A surface that mixes exposed hydrocarbon with charged side chains sets a binder two tasks at once: it must cover the nonpolar patches, and it must give partners to any charges it shields from water. The target here, a MarR family transcriptional regulator from Eubacteriales, presented such a site, with leucines, isoleucines and aromatic rings lying among arginines on a mostly helical framework. All structures and binding outcomes described here were predicted by computation, and none came from an experiment.

Target sequence: MREGNTVAETPGFELQGLIHYIGRLREASARGVRAALADTPKCRFGMLERLHYAICTYGIDGVIGVSELARAAGKPLPAVSRALRLLEQDGMAERRTDPEDRRKTLVRITPAGQQALRDCEAALNAYFTRVMARLEPAQLERMMEMRNVLVDALEAETAATLRAAKTKEDPDDGKDL

Starting design, an 88-residue minibinder: GKEDTVREHAQQFMKDFFGDDVSDEVKEALVEELMEALEKGDRDGMNAVALKMIVLKFAKNPKLSPEGSMRAFLRIFSRIDFLEEIMN

The two are predicted to dock like this:
């Protein structure tokens, strides 16, 4: 950061720059996830993870109705049915008619699907472990220190903001300005 | 519609991600800010919410390992990407 222009020693921090950095990190992470999962056989991780989440959040006893899944996903039933067909072709999910209500179709993740989720998580962990391993230990330590610096700055500014708010709560304190 | 579904997902994500580390009021404020950004397609706004969530996670979990920190980044990014996809 180089300063030498009109206003002496203006700090170089800009919130927009940090937001753009987060955006760059987000995009790089998405590409890394895709790369890390490229060798995982037939894993449609995004679809499978979303199904798993819906079952855990909205399902009962490890199953969810197809109509409930469509509502939870915010997608039309035909789109959900297509996604489920793909998962079934890969052996990751299966549909069955509800024996208690033949108008309902229920979805569950198969044992092969559960294993695929674990394999994908392991592949992601291994990939990002290798990403971190590209850093020298000193570099990693400095990154963790910078994390703490950010927290300290937030706490200090919060304290200052709260002190300023207390001062404003006494607007008529006999001070003439 | 899609907005109600996305809001429900965002609310659940804030509960799962933060647990008891932050108040329900803070979670709700983050949900509303995220929803506004998603509705407008404001990617800078989405990234600003991600930044706030990262800072809060680290403030409330100062002993988080490097691996835990990376996992927190990925959880935030993947969830926001998922919600953005639903809105489109």
């Amino acid at each position: 950061m180089r300063e030498g222009n009109t206003v002496a020693e203006t700090p170089g921090f800009e919130l927009q720059g940090l937001i753009h950095y987060i955006g760059r990190l987000r995009e790089a992470s998405a590409r890394g996830v895709r790369a890390a999962l490229a060798d995982t056989p037939k894993c449609r991780f995004g679809m499978l993870e979303r199904l798993h989440y819906a079952i855990c959040t909205y399902g009962i006893d490890g199953v969810i109705g197809v109509s409930e899944l469509a509502r939870a996903a915010g997608k039309p039933l035909p789109a959900v049915s297509r996604a489920l067909r793909l998962l079934e072709q890969d052996g990751m999910a299966e549909r069955r008619t509800d024996p208690e209500d033949r108008r309902k179709t229920l979805v569950r993740i198969t044992p092969a699907g559960q294993q695929a989720l674990r394999d994908c998580e392991a592949a992601l962990n291994a990939y990002f472990t290798r990403v971190m391993a590209r850093l020298e230990p000193a570099q990693l330590e400095r990154m963790m220190e910078m994390r703490n610096v950010l927290v300290d700055a937030l706490e200090a500014e919060t304290a200052a903001t709260l002190r300023a708010a207390k001062t404003k709560e006494d607007p008529d304190d006999g001070k003439d300005l | 519609g899609k907005e109600d579904t996305v809001r429900e997902h965002a609310q659940q994500f804030m509960k799962d991600f933060f647990g008891d580390d932050v108040s329900d009021e803070v979670k709700e404020a983050l949900v509303e800010e995220l929803m506004e950004a998603l509705e407008k397609g404001d990617r800078d706004g989405m990234n600003a919410v991600a930044l706030k969530m990262i800072v809060l996670k680290f403030a409330k979990n100062p002993k988080l390992s490097p691996e835990g920190s990376m996992r927190a980044f990925l959880r935030i990014f993947s969830r926001i990407d998922f919600l953005e996809e639903i809105m489109n």

Each step was made from the best design so far, called the parent, and compared with it.

Step 1 made the substitutions N47Y/I86L. In binder helix 3, N47 had hydrogen-bonded to target R26, while I86 in helix 4 only grazed target A73. Predicted affinity fell, and the starting design remained the parent. The variant could not be placed reliably on the target. Replacing a small hydrogen-bonding amide with a ring may have been responsible, but the two substitutions were not separated.

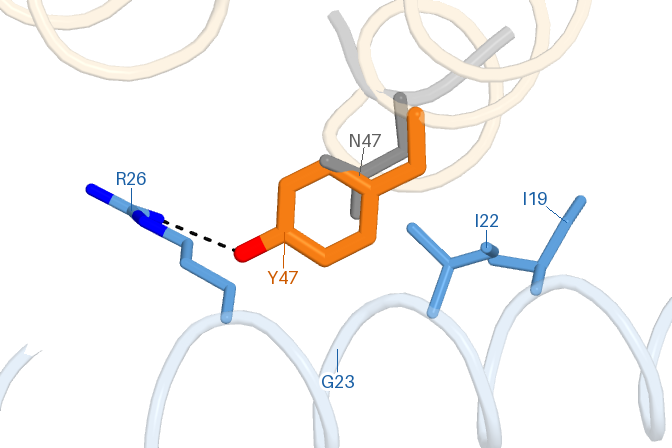
N47Y near target I19, I22, G23 and R26, with the old side chain in gray, the new one in orange and target residues in blue. Here and below, any dashes link polar atoms that lie close in one sampled model; some don't hold up in repeat predictions, and the text doesn't count them.

Step 2, F13V, shrank a helix 1 side chain that had made only glancing contact with target Y53. The predicted effect was neutral, and the substitution was not kept. Valine brushed Y53 just as lightly, suggesting that the ring had contributed little to the interface.

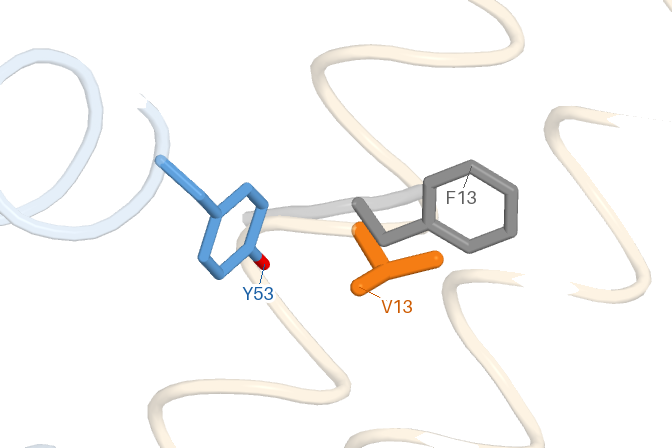
F13V beside target Y53.

Step 3 combined Q12H/R71M. Binder Q12 had rested against target T57, and binder R71, in helix 4, had formed a salt bridge with target E121 and a hydrogen bond with N125. Predicted affinity hardly moved, so the parent stayed. Histidine kept the T57 contact, while methionine only skimmed N125. The arginine's polar bonds were apparently worth little on balance, as is common where water competes for them.

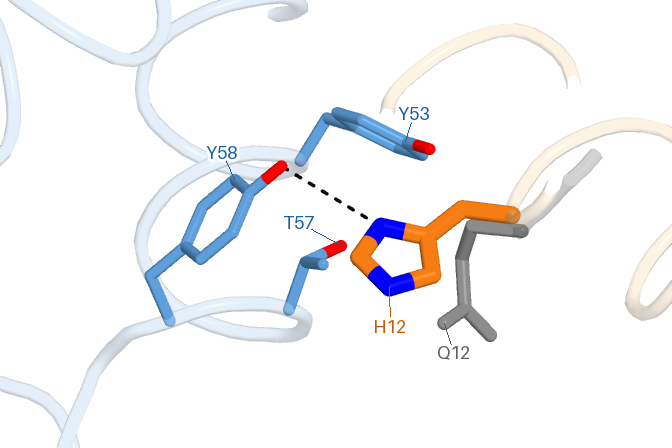
Q12H with target Y53, T57 and Y58.

In step 4, F77D put an acid in place of a helix 4 ring that had lain against target I22, L25 and R26. The change was computed to be neutral and was not adopted. Binder D77 formed a salt bridge with R26, and binder F73 and I80 gained contact with that arginine, but binder E84 lost its own bridge to it. Gains and losses around R26 probably cancelled.

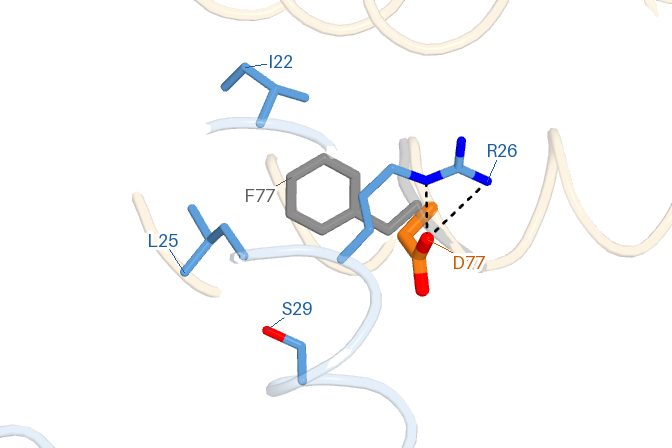
F77D with target I22, L25, R26 and S29.

Step 5 made N47F alone, replacing the amide that hydrogen-bonded to target R26. The predicted effect was strongly negative, and no dependable binding pose emerged. Phenylalanine cannot make that hydrogen bond. Together with step 1, this suggested that an aromatic ring was a poor substitute for the compact, polar asparagine.

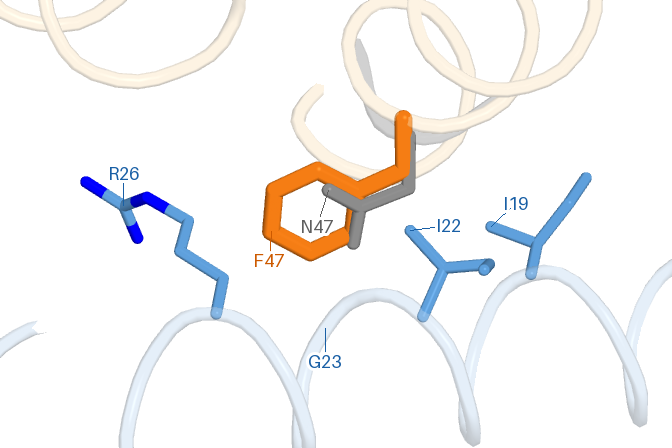
N47F with target I19, I22, G23 and R26.

Step 6 introduced S65E/D81T. Binder S65, in the loop before helix 4, had lightly touched target M144, and binder D81 had formed a salt bridge with target R26. The pair was computed to be unfavorable. E65 found no lasting partner, and T81 held R26 through a hydrogen bond. Giving up the charge pair was a plausible cost, although the new loop glutamate could also have contributed.

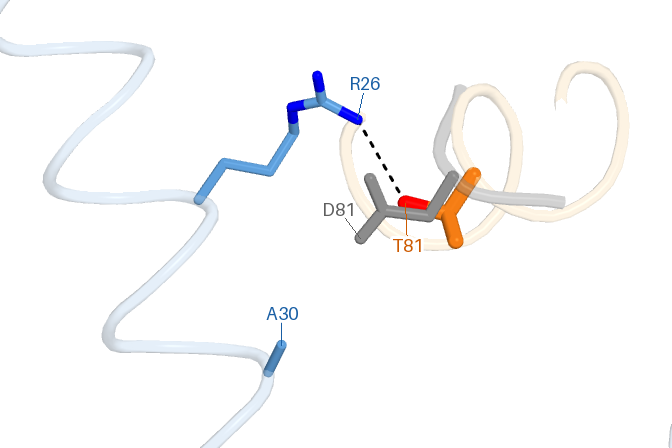
D81T with target R26 and A30.

Step 7, T5L, altered a helix 1 threonine that sat just within reach of target R71, A72 and G74. Predicted affinity rose, and this variant became the parent. Leucine settled against target R71 and A72, probably because its longer nonpolar side chain could cover the alanine and the arginine's hydrocarbon stem. Elsewhere, binder E8 gained a salt bridge to target R71, binder H9 a hydrogen bond to target Y53, and binder P66 a contact with target M132.

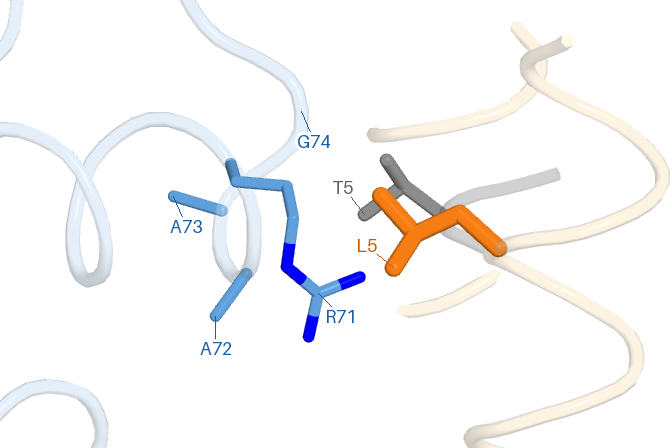
T5L with target R71, A72, A73 and G74.

Step 8 reversed a charge with E85R, where the binder's glutamate had paired with target R50. The predicted effect was negative. The new arginine sat close to R50, so an attraction had presumably become a repulsion. The contacts that binder H9 and P66 had just gained also disappeared.

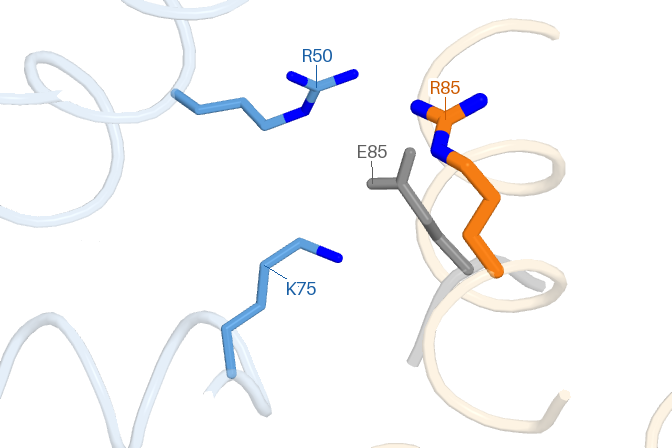
E85R with target R50 and K75.

In step 9, L51K replaced a helix 3 leucine nestled against target L18, I22 and L154. Predicted affinity fell sharply, and the variant had no trustworthy pose. A lysine there would have had to shed water among side chains that offered its charge no partner, which was the likely penalty.

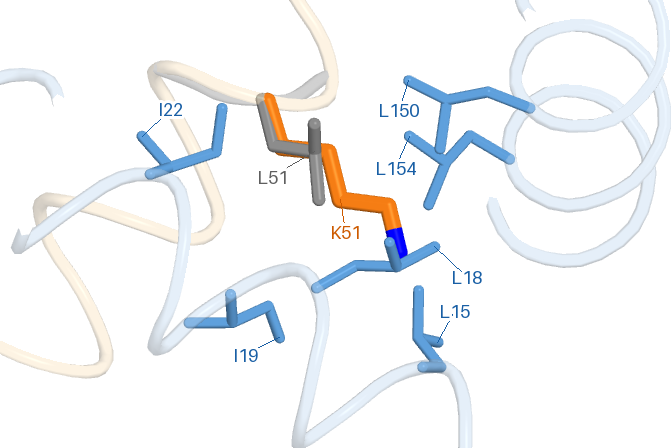
L51K, laid onto the parent's pose, with target L15, L18, I19, I22, L150 and L154.

Step 10 applied Q12H/R71M to the parent carrying L5. Binder Q12 had again lain against target T57, while binder R71 had touched and hydrogen-bonded to target N125. The pair was computed to be strongly favorable and was carried forward. H12 retained T57, and M71 reached target L124 and F128, a nonpolar patch suited to a flexible, uncharged side chain. Binder E67 also met F128, although binder N47 lost its bond to target R26.

The methionine's new packing offered a likely explanation, but neither substitution was tested alone. The same pair had been neutral in step 3, and the two parents differed only by T5L, so its value evidently depended on the rest of the binder.

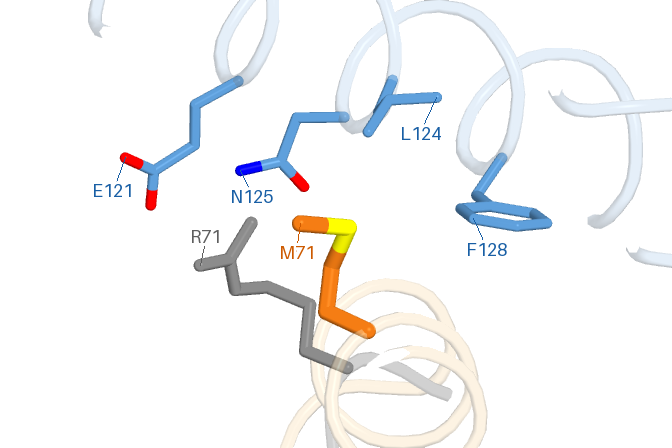
Binder R71M with target E121, L124, N125 and F128.

Step 11 made P66Y/M70Y near the start of helix 4. Binder P66 had contacted target M132 and L140, and binder M70 had contacted target F128 and M132. Predicted affinity fell. Y66 lay against target F128, L140 and M144, while Y70 touched F128 and hydrogen-bonded to target S29. However, binder M71 lost target L124 and F128, and binder E67 lost target T129. The two rings may have crowded out neighbors that already fitted well.

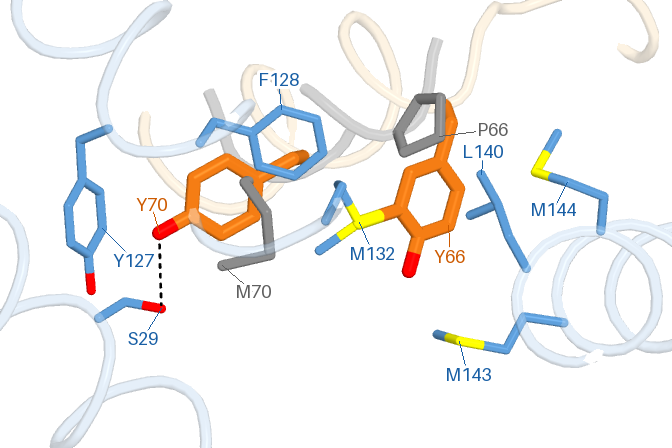
P66Y/M70Y with target S29, F128, M132, L140 and M144.

Step 12 paired F73W/F82E. Binder F73 had leaned on target I22 and L25, and binder F82 on target R50 and A73. The predicted effect was large and negative. W73 kept L25 and hydrogen-bonded to target S29 but left I22, and E82 scarcely reached R50. Binder N47 regained its bond to target R26, yet E8 and H9 in helix 1 lost polar links to target Y58, R71 and Y53. Reduced packing at either substituted position could have unsettled the wider interface.

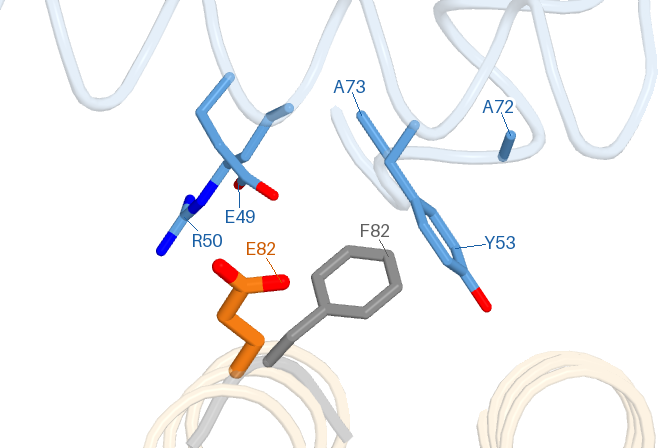
F82E with target E49, R50, Y53, A72 and A73.

Step 13, R79M, removed a helix 4 arginine that had bridged to target E49 and rested on Y53. Predicted affinity was essentially unchanged, and the parent was retained. Methionine made no persistent contact with the target, which implied that the arginine's interactions had brought little net benefit.

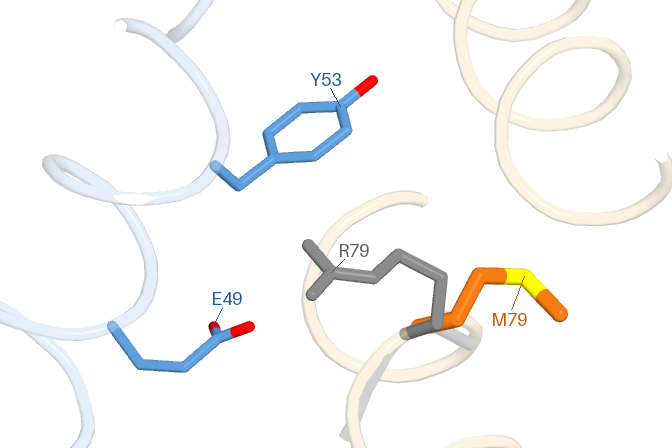
R79M with target E49 and Y53.

In step 14 the substitutions were M46Q/L74H. Binder M46 in helix 3 had lacked a stable target contact, while L74 in helix 4 had touched target V33 and F128. The predicted effect was positive, and the variant became the parent. Q46 hydrogen-bonded to target R26, binder N47 recovered its bond to the same arginine, and H74 preserved both of the leucine's contacts. Better polar pairing around R26 may have supplied the gain, though a contribution from the histidine could not be excluded.

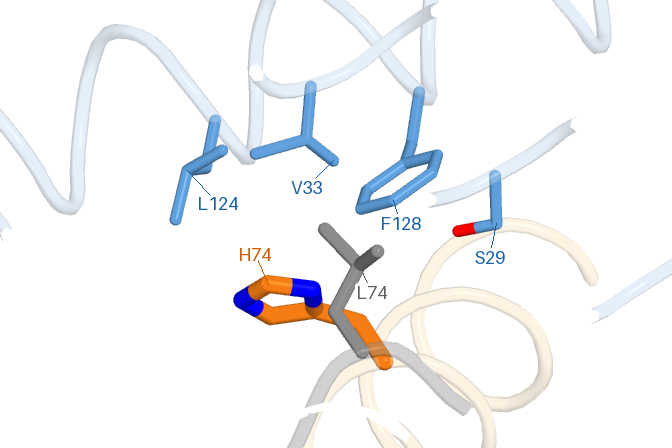
L74H with target S29, V33, L124 and F128.

Step 15 made M70I/I86F. Binder M70 had sat against target F128 and M132, and binder I86 against target A73. This combination was computed to be unfavorable. Both new residues kept those partners, and F86 added target G74, but binder P66 lost target M132, binder F73 lost target I22, and binder R79 lost its salt bridge. A branched isoleucine or a bulkier phenylalanine might have shifted helix 4, though the contacts at the substituted positions did not explain the result.

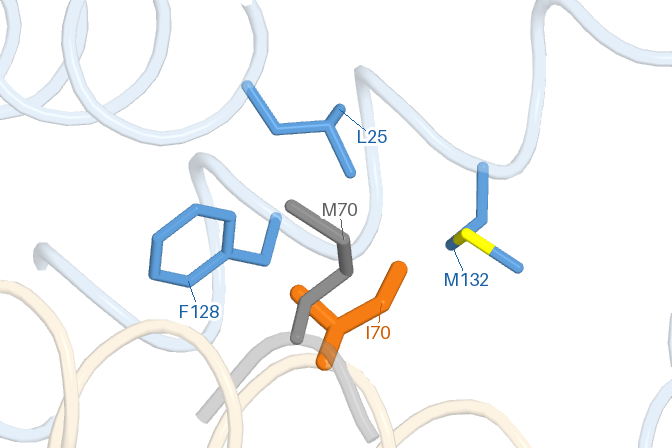
M70I with target L25, F128 and M132.

Step 16 introduced E8Y/F82E. Binder E8 had touched and hydrogen-bonded to target Y58 and formed a salt bridge with target R71, while binder F82 had lain along target R50. Predicted affinity fell steeply. Y8 still touched Y58 but made neither polar bond, binder L5 lost target R71, and binder H9 lost target Y53. E82 kept contact with R50 and added a salt bridge, which was evidently not enough. Disruption around helix 1, as in step 12, was a likely cause, and either substitution could have produced it.

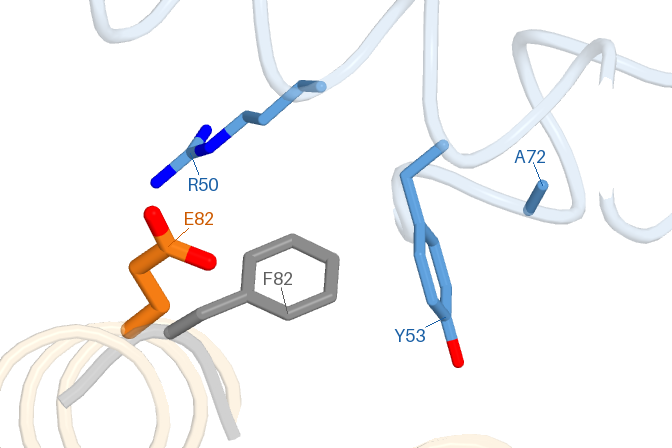
F82E with target R50, Y53 and A72.

Step 17 made E8D/M70R, changing the binder glutamate that held target Y58 and R71 and the methionine that covered target F128 and M132. The pair was computed to be highly unfavorable. The shorter D8 kept the Y58 hydrogen bond but not the salt bridge. R70 touched F128 and hydrogen-bonded to target T129 but left M132, and the backbones of binder P62 and L64 lost their hydrogen bonds to target R147. Both the acid's reduced reach and a charge in a nonpolar patch may have mattered.

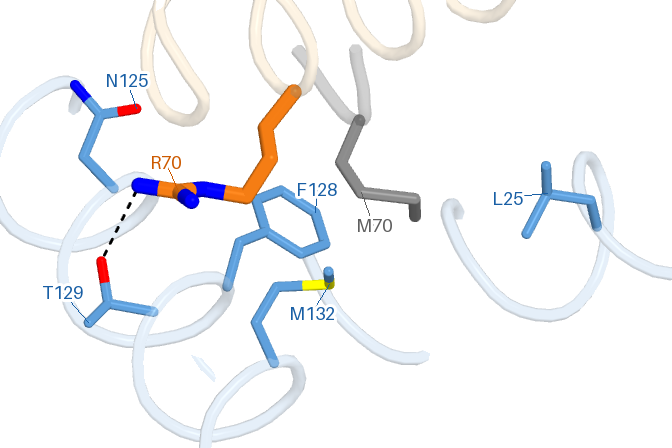
M70R with target L25, N125, F128, T129 and M132.

Step 18 combined F58D/I80W. Binder F58 had rested on target R147, and binder I80 had been at the edge of contact with target R26. No appreciable change in affinity was predicted, and the parent stood. D58 stayed against R147 and added a salt bridge, and W80 lay against R26, while binder F77 lost target L25. The added contacts may only have repaid that loss and the cost of stripping water from the acid.

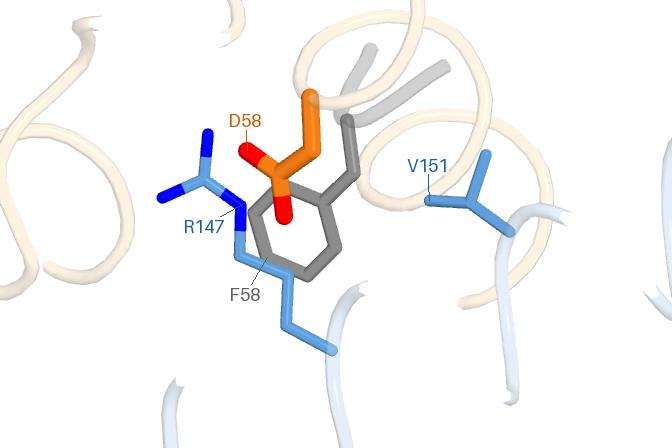
F58D with target R147 and V151.

The best design overall was the one from step 14, carrying T5L/Q12H/M46Q/R71M/L74H. Its predicted affinity was far above that of the start, and its interface was modelled with confidence.

Final sequence: GKEDLVREHAQHFMKDFFGDDVSDEVKEALVEELMEALEKGDRDGQNAVALKMIVLKFAKNPKLSPEGSMMAFHRIFSRIDFLEEIMN

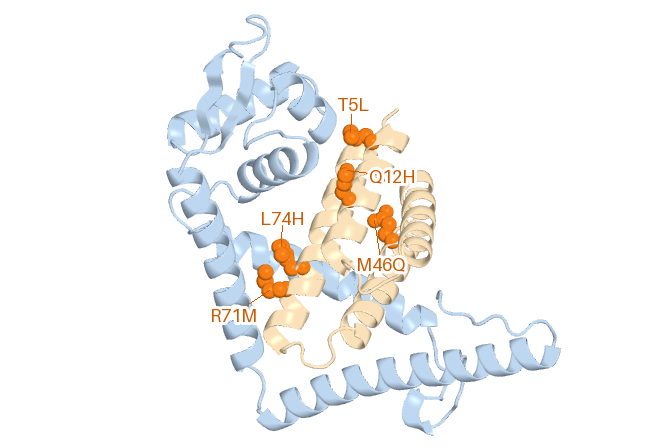
The final complex, with the target in pale blue, the binder in pale orange and the side chains that differ from the start as orange spheres.

Taken together, the predictions favored uncharged, well-fitting side chains over the target's nonpolar patches. These were leucine at binder position 51 against target L18 and I22, leucine at position 5 against target R71 and A72, and methionines at positions 70 and 71 over target L124, F128 and M132. Binder M71 was favorable alongside H12, and only once L5 was present. Around the target's arginines, the predictions favored polar or acidic partners: binder N47, D81 and Q46 (introduced with H74) for R26, binder E85 for R50, and binder E8 for R71. Binder positions 13, 58, 77, 79 and 80 tolerated the substitutions tried, with no predicted gain.

The clearest things to avoid in the binder were an aromatic ring at 47, lysine at 51 and a positive charge at 85. Evidence from paired substitutions also argued against replacing binder E8 or M70, or exchanging F82 for glutamate. No variant that traded a phenylalanine for an acid improved predicted affinity, even when a salt bridge formed, so the predictions favored pairing the target's charges while leaving the nonpolar packing intact.